The target was an SseB protein N-terminal domain-containing protein from Pseudonocardiales, with the sequence: MEDRPVIPPMVYLACDSVDGDDFIVHVRATKDDERAVFVYSAYDRLLNCCGPHQRWVVLPTRNLERVAEHVHFDMILIDIEMPEELRRKAA

The starting binder was a nanobody (VHH): QVQLQESGGGLVQAGGSLRLSCAASGSTSGITMLGWYRQAPGKQRELVAHSLPGGLRLYADSVKGRFTISRDNAKNTVYLQMNSLKPEDTAVYYCNAVVETGEYETEHYWGQGTQVTVSS

Predicted structure:
């Protein structure tokens, strides 16, 4: 069954690095030169889509606009499976 | 309506440290985000680090683990601690304040910039 995007009030934002409240957003360029960020509606969804080593922060969904003030991206991918080759490996 | 004054720039050898400060004045109650960008000659201005609502602090990948942003709310001041400086960190560093002016609109205010030069 194909899921429709659902945007809850809080989301898990995929990050390249997290240390306490300090974070670096994971941004991925698509084949068409569009830039995407990855968000997840629940922790178990993040685990299933990204694996156990994915870093993340939780933030109110409205604060994605605040991230967009500083980080260029063209789209937000909600609950999308991270391709296996792009998943983080164990530290 | 918002005035930003940077300080703390200068010349430093690679591996060294600097601490930048930015004091905000004027209509400061509307500032939702306060942070740092930089611009090297011939390059586009890029994010360094920024404070977000809710206490999260956003960093560019290029400064991972080396730079730390912090705030002193009583002084309306944001700081950037820069450690393990590299020649590629050489740039004019600009303080940036973001004010929400409407439901979909923001306004950015910028300082005049402070030069950071990292020699090898």
């Amino acid at each position: 069954m194909e899921d429709r995007p659902v945007i809850p009030p809080m989301v898990y934002l995929a990050c390249d690095s997290v240390d306490g409240d300090d974070f670096i957003v994971h941004v991925r360029a698509t084949k068409d030169d569009e830039r995407a960020v990855f968000v997840y509606s629940a922790y178990d969804r993040l685990l299933n889509c990204c694996g156990p080593h994915q870093r993340w922060v939780v933030l109110p969904t409205r604060n994605l606009e605040r991230v967009a003030e500083h980080v260029h991206f063209d789209m937000i991918l909600i609950d999308i499976e991270m391709p296996e080759e792009l998943r983080r490996k164990a530290a | 309506q918002v005035q930003l004054q940077e300080s703390g720039g200068g010349l430093v050898q690679a591996g060294g440290s600097l601490r930048l400060s930015c004091a905000a004045s004027g209509s400061t109650s509307g500032i939702t985000m306060l942070g740092w960008y930089r611009q090297a000659p011939g390059k586009q201005r890029e994010l360094v680090a920024h404070s977000l609502p809710g206490g999260l602090r956003l960093y560019a990948d290029s400064v991972k683990g080396r730079f730390t942003i912090s705030r002193d709310n009583a002084k309306n001041t944001v700081y950037l601690q820069m450690n393990s400086l590299k020649p590629e960190d050489t740039a004019v560093y600009y303080c940036n304040a973001v004010v929400e002016t409407g439901e979909y609109e923001t306004e950015h205010y910028w300082g005049q910039g402070t030069q950071v030069t990292v020699s090898s």

Both chains were numbered sequentially, without an antibody numbering scheme. The site combined an exposed strand edge, around target Asp22 and Phe23, with a helix bearing Arg66, Glu69 and His70. The binder's CDR2 paired with the strand through backbone hydrogen bonds and also reached the helix, alongside CDR1, CDR3 and nearby framework residues. All structures and effects described here came from computation, and none was measured experimentally. In each round, a script made substitutions in the best design so far, termed the template.

## Round 1: CDR2

The combination p.Leu52Ile + p.Arg57Lys + p.Tyr59Phe was predicted to diminish binding greatly and was discarded. In the template, binder Leu52 lay against target Phe23, while Arg57 formed a salt bridge and Tyr59 a hydrogen bond with target Asp22. Phenylalanine lacks tyrosine's hydroxyl, but the variant could not be placed reliably, and no single substitution could be blamed.

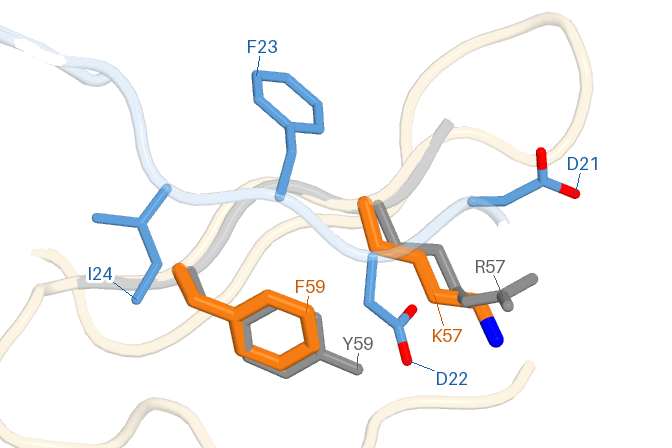
Substitutions p.Arg57Lys + p.Tyr59Phe overlaid on the template pose near target Asp22 and Phe23, with old side chains gray, new ones orange and target residues blue. These views use one predicted model apiece and draw its polar contacts as dashes; the text counts only contacts that most of the models share.

## Round 2: CDR1 and CDR2

Predicted binding also fell steeply with p.Met33Gln + p.His50Gln + p.Leu58Asp, and the template stood. All three original residues had touched target His70, with Leu58 also meeting target Phe23 and Val71. No dependable complex emerged. Burying a carboxylate among these side chains was plausibly costly, although that change was not isolated.

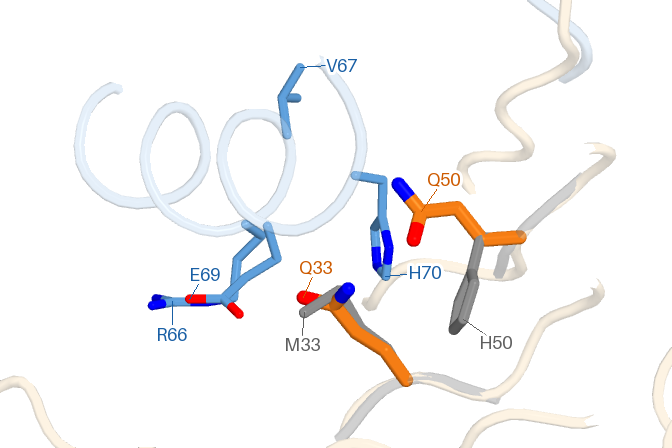
Substitutions p.Met33Gln + p.His50Gln overlaid on the template pose near target Arg66, Glu69 and His70.

## Round 3: Position 52

On its own, p.Leu52Ile was predicted to boost binding greatly, and the variant became the template. Isoleucine kept the contact with target Phe23 and added Val67, while the backbone of binder Pro53 gained a hydrogen bond to target Asn63. Branching nearer the backbone may have helped it fit between strand and helix.

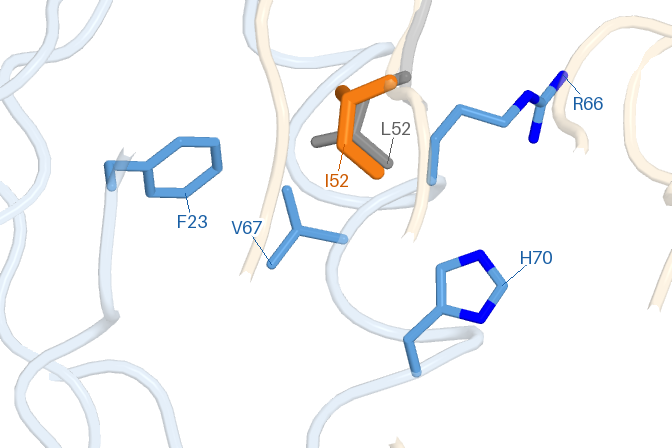
Substitution p.Leu52Ile beside target Phe23, Arg66, Val67 and His70.

## Round 4: Position 58

Truncation by p.Leu58Ala sharply diminished predicted binding and was rejected. Leucine had nestled against target Phe23, His70 and Val71, whereas the alanine variant had no reliable placement. A methyl group was probably too small to fill this largely hydrophobic space.

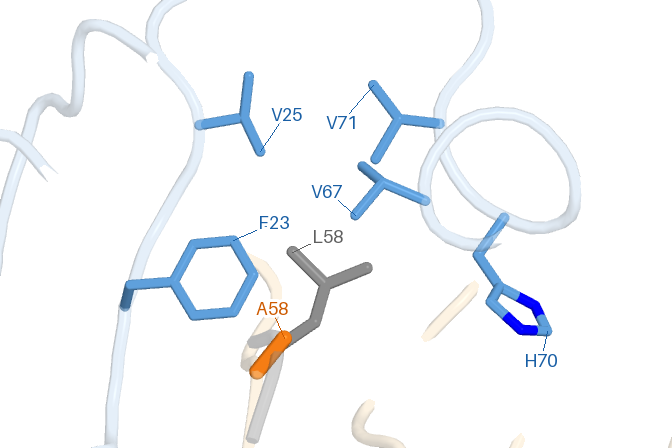
Substitution p.Leu58Ala overlaid on the template pose among target Phe23, His70 and Val71.

## Round 5: Position 108

With p.His108Asp, binding was predicted to diminish markedly, so histidine stayed. It had formed a hydrogen bond with target Glu69. Aspartate would bring one negative charge toward another, a plausible source of repulsion, though the resulting complex was too uncertain to show it.

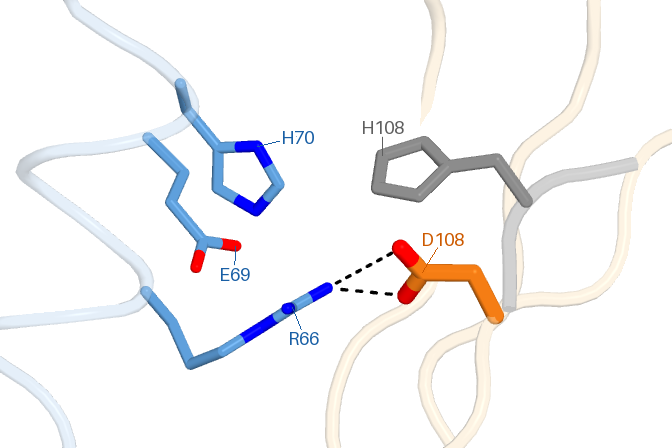
Substitution p.His108Asp near target Arg66, Glu69 and His70.

## Round 6: Position 96

The substitution p.Asn96Gly brought a large predicted loss of binding and was dropped. Asparagine had only grazed target His70, so its contacts did not explain why the variant lacked a credible pose. Glycine may have loosened the base of CDR3.

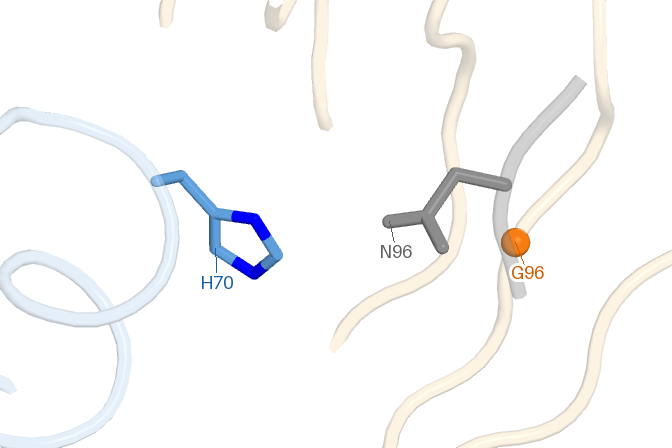
Substitution p.Asn96Gly beside target His70.

## Round 7: Position 33

A boost in binding was predicted for p.Met33Asp, which entered the template. Methionine had rested against target Arg66, Glu69 and His70; aspartate instead formed a salt bridge with Arg66 and a hydrogen bond with His70. These polar pairings apparently outweighed the lost packing and the loss of the bond from binder Pro53 to target Asn63.

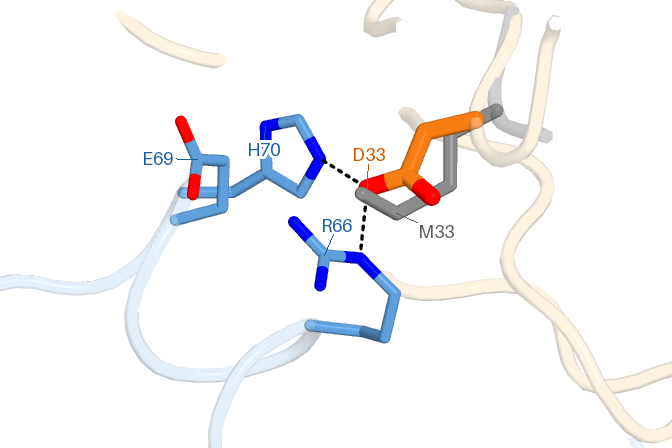
Substitution p.Met33Asp facing target Arg66, Glu69 and His70.

## Round 8: Position 98

Introducing p.Val98Lys was predicted to diminish binding severely, and valine was retained. Lysine preserved valine's contact with target Glu69 and added a salt bridge to it. However, binder Thr106 and His108 lost their hydrogen bonds to that glutamate, and binder Asp33 now lay close to its negative charge. The new ion pair seemed to cost more than it contributed.

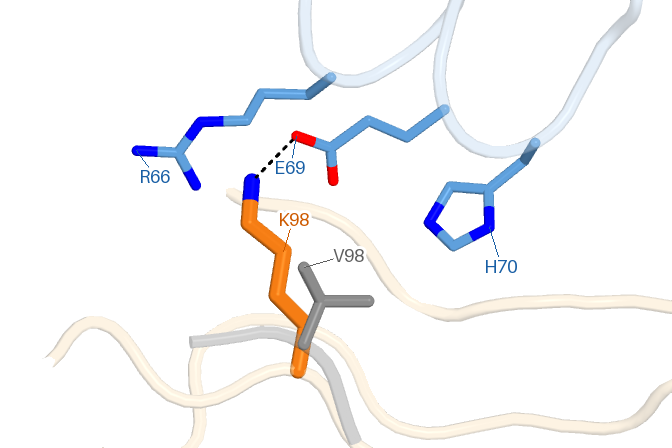
Substitution p.Val98Lys near target Arg66, Glu69 and His70.

## Round 9: CDR2 and CDR3

Together, p.His50Asn + p.Pro53Asn + p.Val98Tyr greatly diminished computed binding and were set aside. Binder Asn50 and Tyr98 gained hydrogen bonds to target His70 and Glu69, respectively. Yet Asn53 only brushed target Arg66, where proline had packed, and binder Thr106 and Lys64 lost contact with target Glu69 and Ser17. As in round 8, a larger residue at 98 may have disturbed its neighbours.

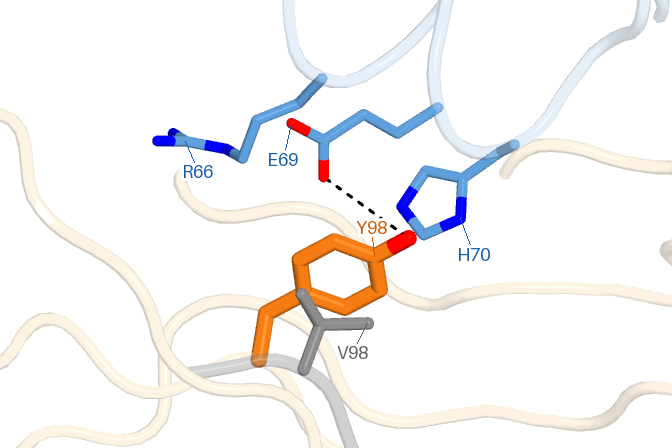
Substitution p.Val98Tyr beside target Arg66, Glu69 and His70.

## Round 10: CDR2

The set p.His50Gln + p.Gly55His + p.Arg57Leu was predicted to diminish binding and was not kept. Gln50 still touched target His70, but Leu57 could not maintain the salt bridge to target Asp22. Its backbone bonds moved from target Asp21 and Phe23 to Phe23 and Val25, while binder His55 also paired with Phe23. This slip along the strand, which took binder Ile52 and Leu56 off Phe23, probably contributed.

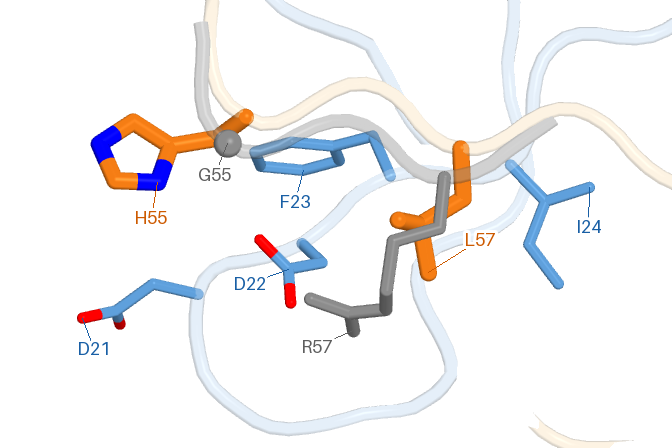
Substitutions p.Gly55His + p.Arg57Leu along target Asp21 to Ile24, with the old binder overlaid on the new pose.

## Round 11: CDR2 and CDR3

Predicted binding was boosted by p.Ile52Leu + p.Arg57Asn + p.Glu105Asp, and all three were carried forward. Asn57 replaced the salt bridge to target Asp22 with a hydrogen bond and preserved the backbone pairing. Ile52, which by now touched target Phe23 and Arg66 but no longer Val67, reverted to a leucine touching only Phe23. Neither residue at binder position 105 made a lasting contact. A compact amide may have suited the strand edge, but credit could not be apportioned.

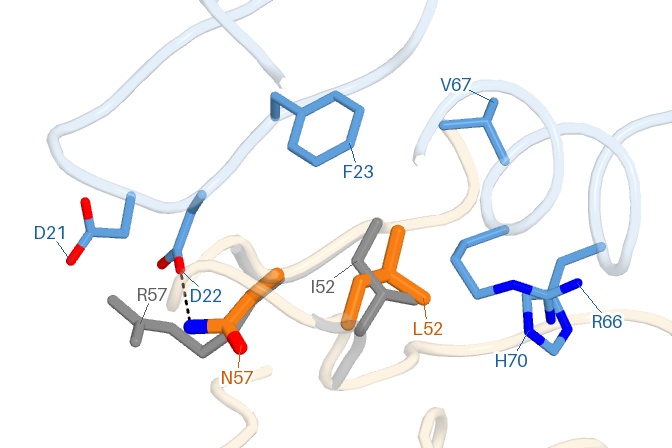
Substitutions p.Ile52Leu + p.Arg57Asn near target Asp21, Asp22, Phe23 and Arg66.

## Round 12: All three CDRs

The combination p.Asp33Tyr + p.Tyr59Ile + p.Tyr104Asp left predicted binding essentially unchanged, and the template remained. Tyr33 gave up the bonds to target Arg66 and His70. Ile59 lost the hydrogen bond to target Asp22 but reached Ile24, and Asp104 formed a salt bridge with target Arg62 despite lying near Glu65. Binder Val98 lost its packing, and His108 its hydrogen bond, with target Glu69. Gains and losses may have cancelled.

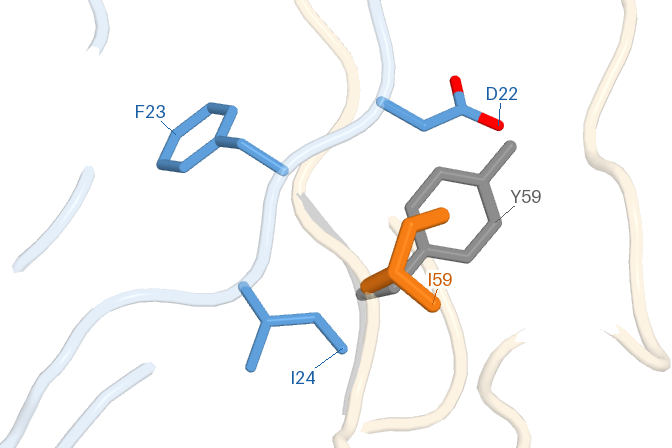
Substitution p.Tyr59Ile against target Asp22, Phe23 and Ile24.

## Round 13: Position 96

No appreciable change in binding was predicted for p.Asn96Asp, which was not adopted. Like asparagine, aspartate made only marginal contact with target His70. Set beside the glycine result, this suggested that a side chain of this size mattered more than its charge.

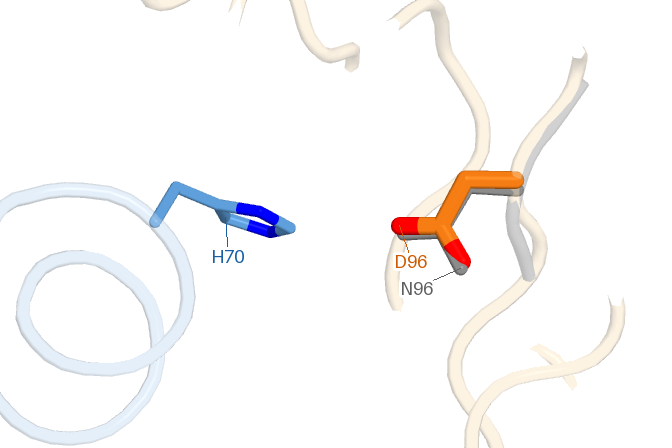
Substitution p.Asn96Asp beside target His70.

## Round 14: CDR2 and CDR3

Binding was predicted to diminish greatly with p.Leu56Phe + p.Asn57Lys + p.Val98Ile, leaving the template in place. Phe56 kept target Phe23 but exchanged Asp21 and Val57 for Leu59. Lys57 lost the hydrogen bond to target Asp22 without gaining a salt bridge. Ile98 still met target Glu69, although binder His108 no longer packed there. Any of these changes could have contributed.

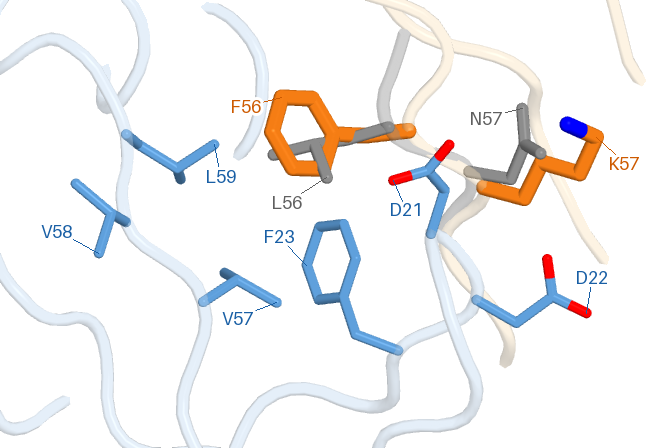
Substitutions p.Leu56Phe + p.Asn57Lys near target Asp22, Phe23, Val57 and Leu59.

## Round 15: Position 57

The single substitution p.Asn57Thr strongly diminished modelled binding and was rejected. The hydrogen bond to target Asp22 disappeared, and the backbone pairing slid to Phe23 and Val25, as in round 10. Binder Leu52, Leu56 and Leu58 all left the Phe23 ring. New contacts with target Val25, Val67 and His70 apparently could not compensate, suggesting that binder position 57 helped align the whole loop.

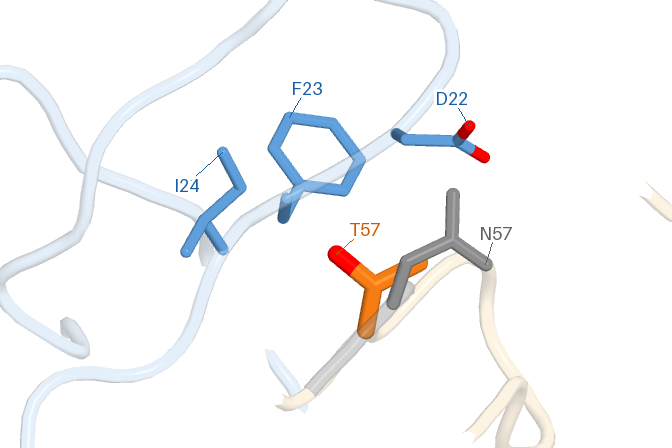
Substitution p.Asn57Thr along target Asp22 to Ile24, with the old binder overlaid on the new pose.

## Round 16: CDR2 and CDR3

For p.Leu56Phe + p.Leu58Met + p.Tyr104Gly, the prediction was diminished binding, and the template was kept. Met58 added target Val25 and Val67 to leucine's contacts, and Phe56 reached target Leu59 and Pro60, while Gly104 gave up a faint contact with target Glu65. Binder positions 52 and 56 both lost target Phe23, however, which may have mattered more than the broader packing.

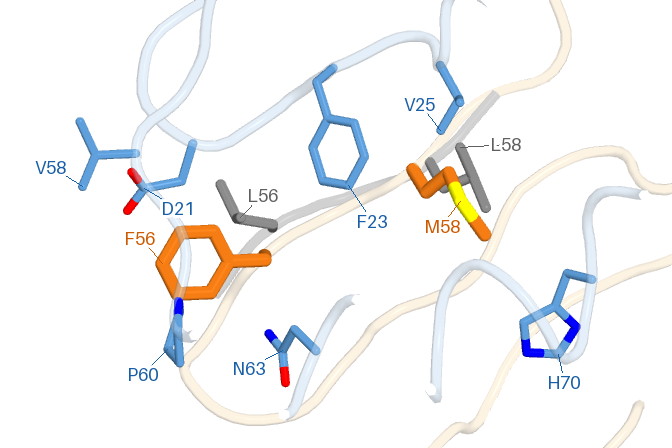
Substitutions p.Leu56Phe + p.Leu58Met among target Asp21, Phe23, Val25, Pro60 and His70.

## Round 17: Position 56

The substitution p.Leu56Arg was predicted to diminish binding sharply and was discarded. Arginine retained target Phe23 and Val57 and bonded to the backbone of Val58, but lost Asp21. Farther away, binder Val98 and His108 stopped packing against target Glu69. A long, charged side chain may have fitted this mostly nonpolar patch poorly and shifted the binder.

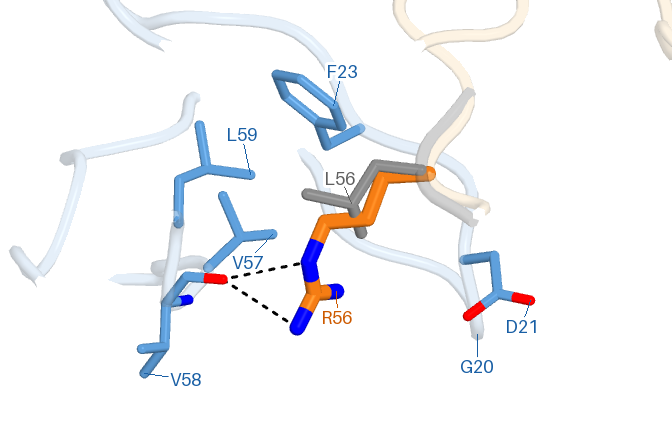
Substitution p.Leu56Arg near target Asp21, Phe23, Val57 and Val58.

## Round 18: Position 59

With p.Tyr59His, predicted binding stayed about level, and tyrosine was retained. Histidine lost the hydrogen bond to target Asp22 but still lay against it and kept the backbone pairing with Phe23. The tyrosine hydroxyl therefore seemed dispensable, consistent with round 12.

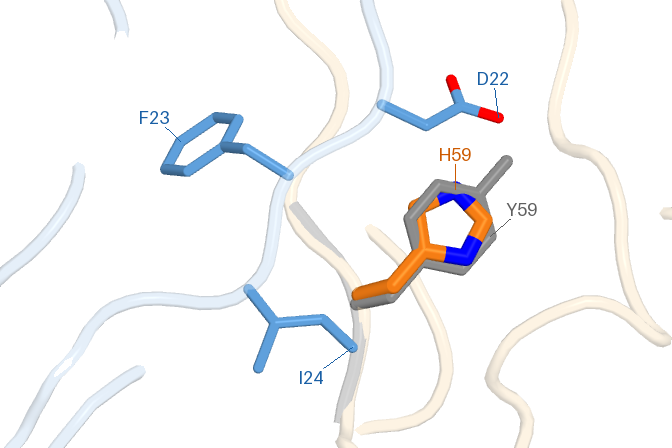
Substitution p.Tyr59His against target Asp22, Phe23 and Ile24.

## What the predictions favored

The best design was the template established in round 11: QVQLQESGGGLVQAGGSLRLSCAASGSTSGITDLGWYRQAPGKQRELVAHSLPGGLNLYADSVKGRFTISRDNAKNTVYLQMNSLKPEDTAVYYCNAVVETGEYDTEHYWGQGTQVTVSS

It differed from the start by p.Met33Asp + p.Arg57Asn + p.Glu105Asp, position 52 having returned to leucine. Its interface was modelled with confidence, and its predicted binding was far stronger than that of the starting nanobody.

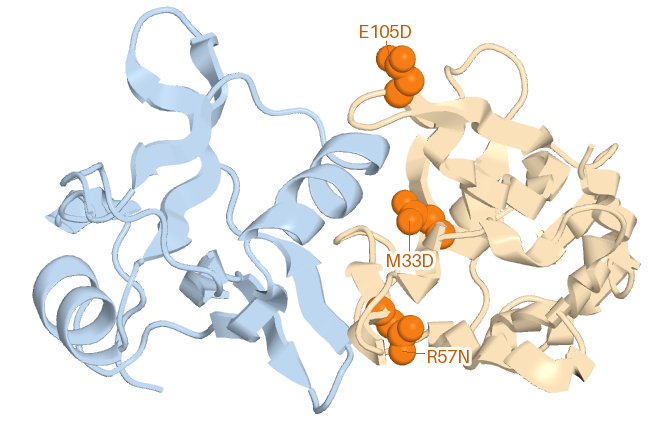
The whole final complex, with the target pale blue, the binder pale orange and side chains differing from the start as orange spheres.

At the strand, the predictions favored backbone pairing of binder positions 57 and 59 with target Asp21 and Phe23, and aliphatic side chains around the Phe23 ring: leucine or isoleucine at binder position 52, and leucine at 56 and 58. Position 57 was best served by asparagine or arginine bonding to target Asp22, whereas 59 accepted histidine and, in combination, isoleucine.

At the helix, they favored binder Asp33 facing target Arg66 and His70, and a compact Val98 that left binder Thr106 and His108 free to bond with target Glu69. Binder Tyr37, Leu47 and Glu100 also contacted this helix but were never varied. Asparagine or aspartate suited binder position 96.

The predictions argued against alanine at binder position 58, glycine at 96, aspartate at 108, arginine at 56, lysine at 98 and threonine at 57. Phenylalanine at 56 and other enlargements at 98 also fared poorly, though only in combinations. Added contacts generally did not pay when they came with CDR2 leaving target Phe23 or with a disturbed network around target Glu69.